Biochemist: The site on this Actinomycetota metal-dependent hydrolase, of the endonuclease/exonuclease/phosphatase family, mixes aromatic, polar and charged groups along a helix and nearby loops. How does a nanobody cover it while replacing the hydrogen bonds those groups make with water?

The target sequence is: MSWNLWWRFGDWQARRRAILAVLAAAQPDLCGLQEVWADRDANLAEWLAGELGMHWAWGPAGEQQGWHDRIGDPSVDFGVAILSRWPIREPHVAELPDDASRPALSALIDAPHATVPFVTTHLSSMPWHSGRRIRQLTWLAEHAATRSVDAHPPVVTGDFNAMPDSDEIRRFQGVLTEPAYPGLSFIDAWRFADPADPGFTWDRRNPAVAVGPVPSARIDYVHIGLRWHGPGQVRSVRLAGTEPVDGVWPSDHAAVVADLSEA

The starting nanobody is: QVQLQESGGGLVQPGGSLRLSCTASESILSFIGVGWYRQISGKERELVARIYIESGATDYSDSVKGRFTITRDNTKNTVYLQMNSLKRGDTAVYYCNAVARKGDGFENIWGQGTQVTVSS

This is the structural model for those sequences.
Amino acid sequence: MSWNLWWRFGDWQARRRAILAVLAAAQPDLCGLQEVWADRDANLAEWLAGELGMHWAWGPAGEQQGWHDRIGDPSVDFGVAILSRWPIREPHVAELPDDASRPALSALIDAPHATVPFVTTHLSSMPWHSGRRIRQLTWLAEHAATRSVDAHPPVVTGDFNAMPDSDEIRRFQGVLTEPAYPGLSFIDAWRFADPADPGFTWDRRNPAVAVGPVPSARIDYVHIGLRWHGPGQVRSVRLAGTEPVDGVWPSDHAAVVADLSEA
Amino acid sequence: QVQLQESGGGLVQPGGSLRLSCTASESILSFIGVGWYRQISGKERELVARIYIESGATDYSDSVKGRFTITRDNTKNTVYLQMNSLKRGDTAVYYCNAVARKGDGFENIWGQGTQVTVSS
Repeated sequence: MSWNLWWRFGDWQARRRAILAVLAAAQPDLCGLQEVWADRDANLAEWLAGELGMHWAWGPAGEQQGWHDRIGDPSVDFGVAILSRWPIREPHVAELPDDASRPALSALIDAPHATVPFVTTHLSSMPWHSGRRIRQLTWLAEHAATRSVDAHPPVVTGDFNAMPDSDEIRRFQGVLTEPAYPGLSFIDAWRFADPADPGFTWDRRNPAVAVGPVPSARIDYVHIGLRWHGPGQVRSVRLAGTEPVDGVWPSDHAAVVADLSEA
Repeated sequence: QVQLQESGGGLVQPGGSLRLSCTASESILSFIGVGWYRQISGKERELVARIYIESGATDYSDSVKGRFTITRDNTKNTVYLQMNSLKRGDTAVYYCNAVARKGDGFENIWGQGTQVTVSS
């Protein structure tokens, strides 16, 4: 699963209960979470992991000042996180190229069927950052490859802040155009959905999205490194968090949920 | 078969500097990344620094950030680790690592290691 949790924006106290309800219903084995908050007393990912009986890892942004300024509160940090049903080994936090305010978190997940290399990230968000996102995705392909093991392809999740037809996404996937790294391709799990379903993770049906000028878009992904055989093949894909929970929208993003083969 | 040869290890006082070298038997441009791991006695091997070949990005562990610098010389097939402001906690065997493509997967290539000892 990949899900941007919308940090401390909106009614975040009510939203965290809605987030928990969606996660409890979806019952994911692995989650890449973006826009996770932490303060002096609590971390949202730690709290979610505790409520769900899961392991967790924290990936704070290297540079926090811009985030602190956006909400006027230097006590609230920004980051990404992993939740896992299975033990998390070798967690590593990196800063994205050209944006120290944006982290990637990678780890090795000790699943019963294989060690799963798992990455979650949150790319630079401005429309004019396409060239920056190309550089970030070139690094992300290399980083995922250096974390890879023979037993399972890497799973790379996140808010990529880019649409499927963008240069950065096409280059990262390496299917429709020259790959970002020669000989590396990544499978977009949503390509296994109904072709008529655009898979909007940023959807104007959500009031938090509808107030702005930006059209509905698919900008959140579950990517899997291309392997011709073995585990990690996409069985199904869907969205979660697309409806309010007791009148509360859990986030301004929907979650992407992919089911991967174990053999 | 690709080989990695480390050099530049030794004994140094706290606050001192060393430069490690890792020379590959083939072009480093054929790798995804080249870097350094260390094994502190009684602990597991840990990442110290890596340079990614296509992006040119660098990655450091938190314990060495700001003190260590990874660089490369493509003409010499060599990656360097400049270690400044060395601490006793930096005492370890340092291993060069390269990641290469193998079929539809990847392989790790390791050097034999070089000892760094920081002591007064």

Structural biologist: All structures and binding outcomes here are computed, not measured. Numbering is sequential along each chain, with no antibody scheme. Initially, the binder's CDR2 lies against target helix residues T138 to T146, CDR1 meets target E142, A145 and Y181, and CDR3 reaches target L184, R227 and W228.

Biochemist: Will E to D at position 54 with G to N at position 105 let the binder engage more strongly?

Structural biologist: No, much less strongly, by prediction. In CDR2, E54 rests against target T138 and Y181 while its backbone hydrogen-bonds to E142. In CDR3, G105 only grazes target R227. Shorter aspartate may lose packing, but the variant cannot be placed reliably, so the start remains the working design.

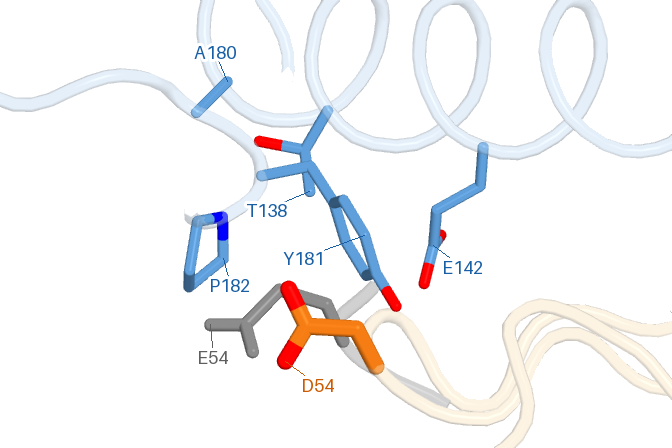
E to D at position 54 near target T138, E142 and Y181, with the old side chain gray, the new orange and target residues blue. Only one of the repeated predictions is pictured each time, with dashes for its possible hydrogen bonds; the discussion ignores those that don't recur across predictions.

Biochemist: Verdict on Y to N at position 52 with F to L at position 106?

Structural biologist: Predicted to be highly detrimental, with no dependable binding geometry. Binder Y52 lies against target W139, E142, H143 and T146 and hydrogen-bonds to H143, while F106 in CDR3 covers target A145, S148 and L184. Removing both rings plausibly sacrifices too much contact surface.

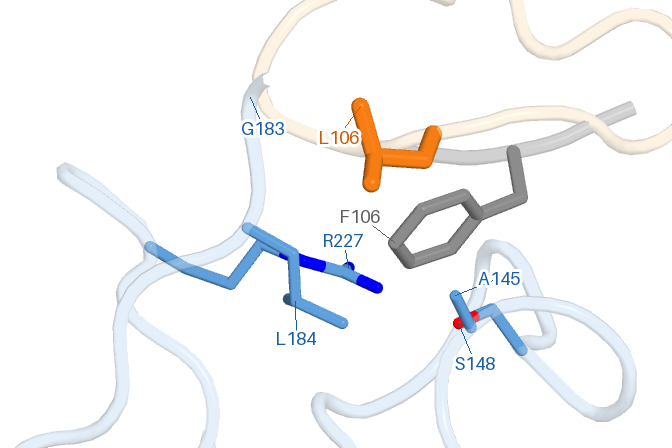
F to L at position 106 near target A145, S148 and L184.

Biochemist: Would G to R at position 105 with F to Y at position 106 bind better or worse than the working design?

Structural biologist: Better, as modelled, and both carry forward. Binder R105 now lies against target D150 and R227, where the acid may offset repulsion between the arginines. Y106 keeps phenylalanine's partners, and binder R101 gains packing against target G183. Neither substitution can take sole credit.

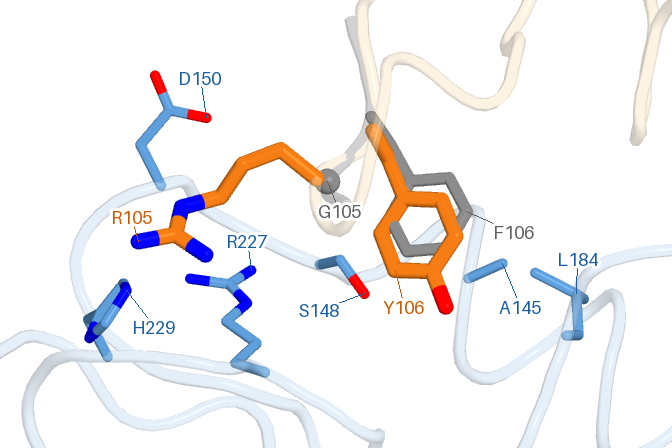
G to R at position 105 and F to Y at position 106 near target S148, D150, L184 and R227.

Biochemist: Could you say whether I to G at position 53, E to R at position 54 and R to P at position 105 are favourable together?

Structural biologist: They are predicted to be unfavourable. Both CDR2 positions keep their backbone bonds to target E142, and R54 adds target P182. However, P105 retains only target D150, binder F31 loses its backbone bond to target Y181, and binder D104 lets go of target W228. Flexible glycine and rigid proline may disturb the loop shapes.

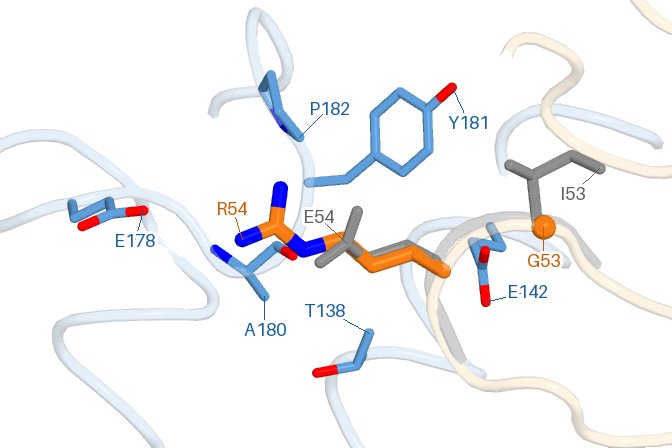
I to G at position 53 and E to R at position 54 near target T138, E142, Y181 and P182.

Biochemist: What happens to binding with I to F at position 32 and R to S at position 50?

Structural biologist: It is expected to fall sharply, and no convincing complex emerges. In CDR1, I32 fits among target E142, A145 and Y181, while R50 in CDR2 hydrogen-bonds to target T146. A ring may crowd that space, and serine is probably too short to replace arginine.

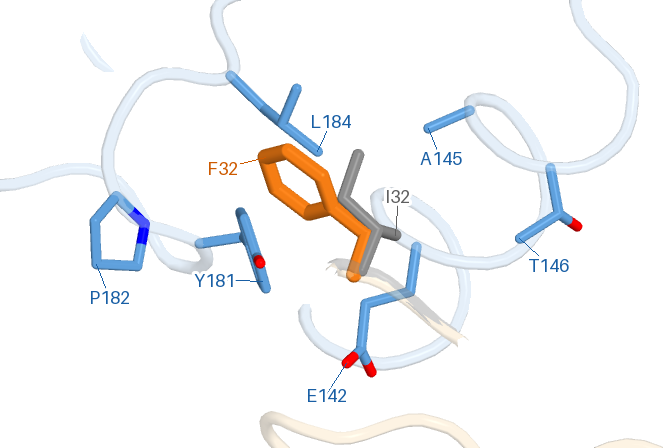
I to F at position 32, laid onto the earlier design's pose, near target E142, A145 and Y181.

Biochemist: Assess whether I to Y at position 32, Y to S at position 52 and S to T at position 55 damage binding.

Structural biologist: They do; predicted binding suffers badly, leaving the binder's placement uncertain. Binder S55 nestles against target T138 and W139 and bonds to E142 through both backbone and side chain. Threonine keeps a hydroxyl but adds a methyl. Crowding there or at 32, or losing the ring at 52, could be responsible.

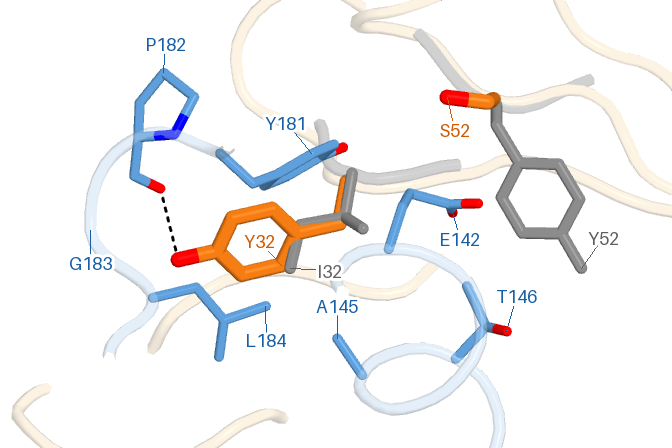
I to Y at position 32 and Y to S at position 52 near target E142, A145, T146 and Y181.

Biochemist: Will D to T at position 104 with R to Y at position 105 make the binder engage more strongly?

Structural biologist: No, less strongly, in the prediction. In CDR3, D104 hydrogen-bonds to the backbone of target W228. T104 gives that up, although it touches target L226 and W228 and makes a backbone bond to R227. Y105 still meets target D150 and R227, without arginine's repulsion from the latter or attraction to the former. The lost bond or charge may matter.

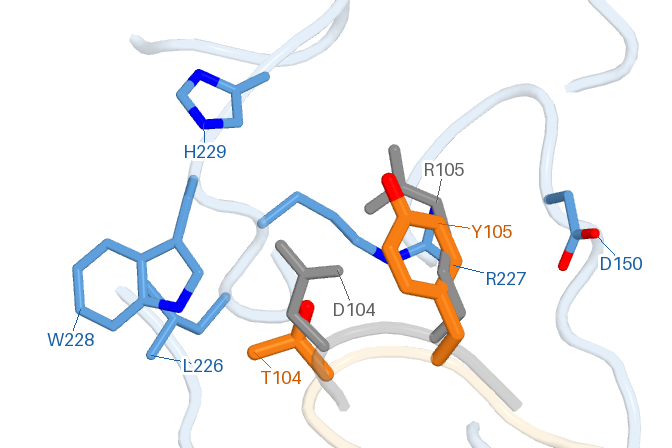
D to T at position 104 and R to Y at position 105 near target D150, R227 and W228.

Biochemist: Verdict on G to S at position 33, E to K at position 54 and Y to I at position 106?

Structural biologist: Beneficial, as computed, and all three join the working design. In CDR1, S33 hydrogen-bonds to target T146 where glycine had no lasting contact, while binder R50 loses its bond to that threonine. K54 keeps glutamate's contacts and adds target A180, and its positive charge may suit nearby E142. I106 touches only target A145, so the combination succeeds despite reduced contact there.

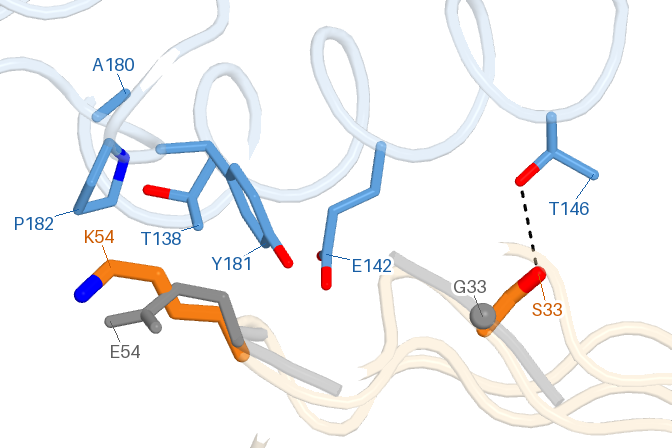
G to S at position 33 and E to K at position 54 near target E142, T146, A180 and Y181.

Biochemist: Would Y to R at position 52, R to K at position 105 and I to W at position 106 bind better or worse?

Structural biologist: Far worse than the working design, by prediction, with no trustworthy arrangement to inspect. Arginine may poorly replace the ring against target W139 and H143, and tryptophan may be too bulky beside target A145. Lysine preserves the charge near target D150, but its effect cannot be separated.

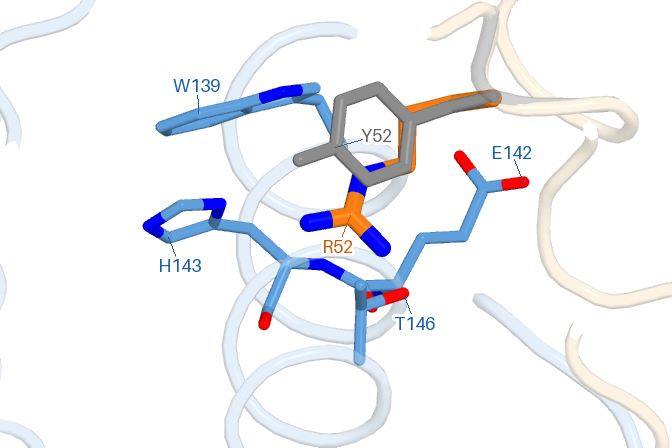
Y to R at position 52, laid onto the earlier design's pose, near target W139, E142, H143 and T146.

Biochemist: Is F to L at position 31 with D to G at position 59 a favourable change?

Structural biologist: Yes, it is predicted to be favourable, and both are kept. In CDR1, L31 preserves the backbone bond to target Y181, which needs no ring. In CDR2, G59 gives up aspartate's hydrogen bond to target H92, and Y52 loses its packing against target T146. These contacts do not explain the gain.

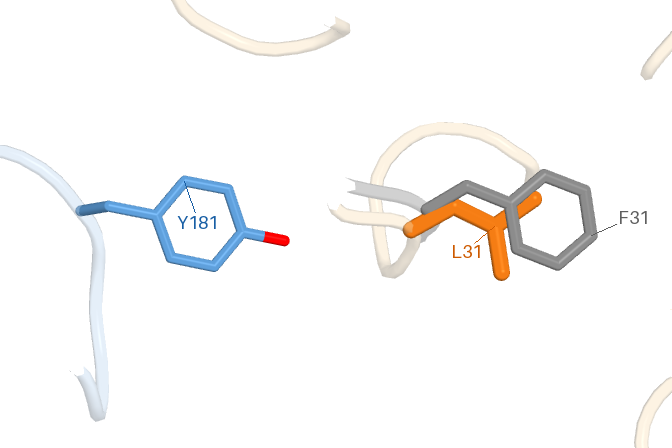
F to L at position 31 near target Y181.

Biochemist: What happens to binding with I to M at position 32 and R to S at position 101?

Structural biologist: Computed binding drops steeply. Binder M32 keeps isoleucine's packing partners but loses the backbone bond to target Y181. In CDR3, R101 lies across target G183 and L184, whereas S101 merely brushes Y181. Binder Y52 regains target T146, apparently too little to offset the lost contacts with that target loop.

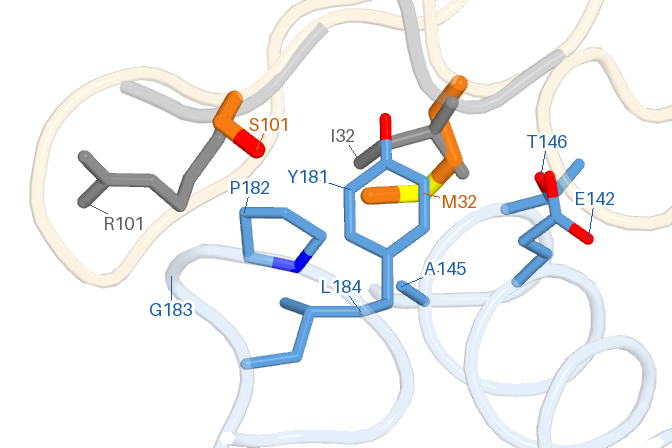
I to M at position 32 and R to S at position 101 near target Y181, G183 and L184.

Biochemist: Assess whether L to M at position 31 with S to I at position 55 damages binding.

Structural biologist: It does; modelled binding suffers greatly, and the binder shifts. I55 touches target L20 instead of the E142 region, M31 has no stable partner, and binder K54, A57 and D104 lose packing against target P182, W139 and R227, respectively. Putting a larger, greasy group where a hydroxyl meets a carboxylate is a plausible cause.

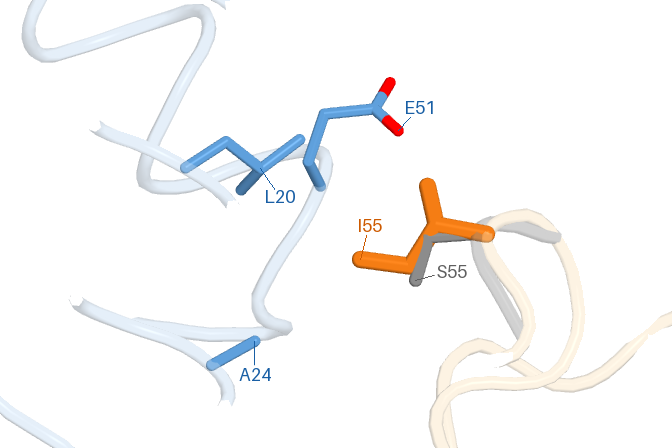
S to I at position 55, with the old binder laid onto the new pose, near target L20, A24 and E51.

Biochemist: Will I to L at position 32, Y to F at position 52 and D to N at position 104 strengthen engagement?

Structural biologist: No, predicted engagement is far weaker, with no well-supported placement. Leucine changes the branching against target A145 and Y181, phenylalanine lacks the hydroxyl for bonding to target H143, and asparagine removes the charge beside target R227 and W228. Each looks conservative, yet any could be costly.

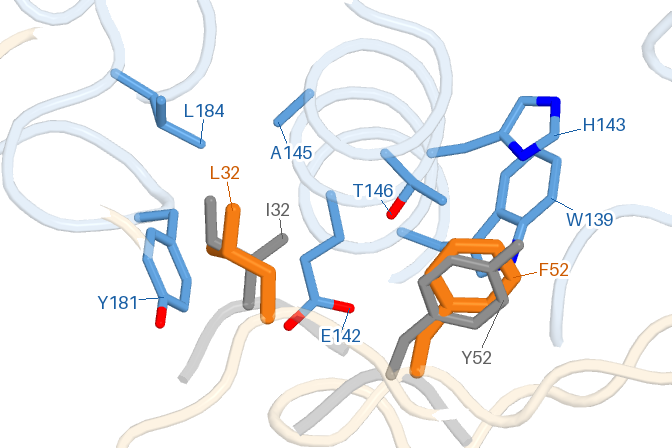
I to L at position 32 and Y to F at position 52 near target W139, H143, A145 and Y181.

Biochemist: Verdict on S to Y at position 55 with I to Q at position 106?

Structural biologist: Strongly detrimental in the prediction, which yields no reliable complex. Tyrosine probably cannot fit serine's niche beside target T138, W139 and E142, and glutamine puts a polar amide where isoleucine meets target A145 and S148.

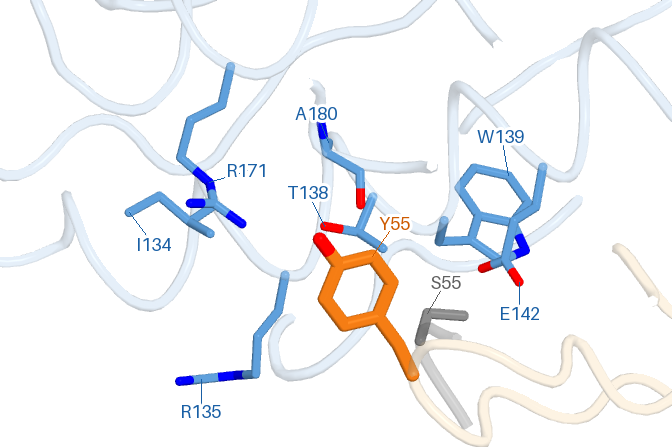
S to Y at position 55, laid onto the earlier design's pose, near target T138, W139 and E142.

Biochemist: Which design is best overall?

Structural biologist: The working design carrying L31, S33, K54, G59, R105 and I106. It is predicted to be far better than the start, and its interface is modelled with confidence.

Its sequence is: QVQLQESGGGLVQPGGSLRLSCTASESILSLISVGWYRQISGKERELVARIYIKSGATGYSDSVKGRFTITRDNTKNTVYLQMNSLKRGDTAVYYCNAVARKGDRIENIWGQGTQVTVSS

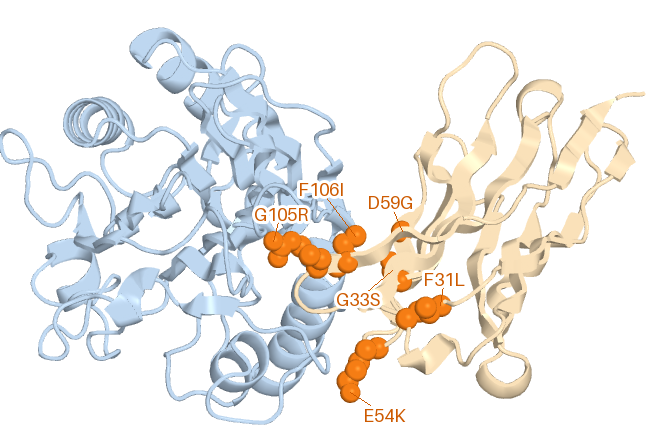
The final complex, with the target pale blue, the binder pale orange and side chains that differ from the start as orange spheres.

Biochemist: What does this target want from a binder?

Structural biologist: Substitutions always come in groups here, so individual preferences are inferences. The predictions favor a binder core of branched, hydrophobic I32 between the target helix and Y181 loop, Y52 offering a ring and hydroxyl at target W139 and H143, and small, polar S55 joining the CDR2 backbone around target E142. Every variant altering any of these fares far worse.

Around that core, they favor a small hydroxyl at 33 for target T146, lysine at 54, a long arginine at 101 across target G183 and L184, aspartate at 104 for the backbone of target W228, and arginine at 105. Position 31 contributes through its backbone, the acid at 59 appears dispensable, and 106 accommodates phenylalanine, tyrosine or isoleucine. They argue against adding bulk at 55, reshaping 32, or removing the ring or hydroxyl at 52.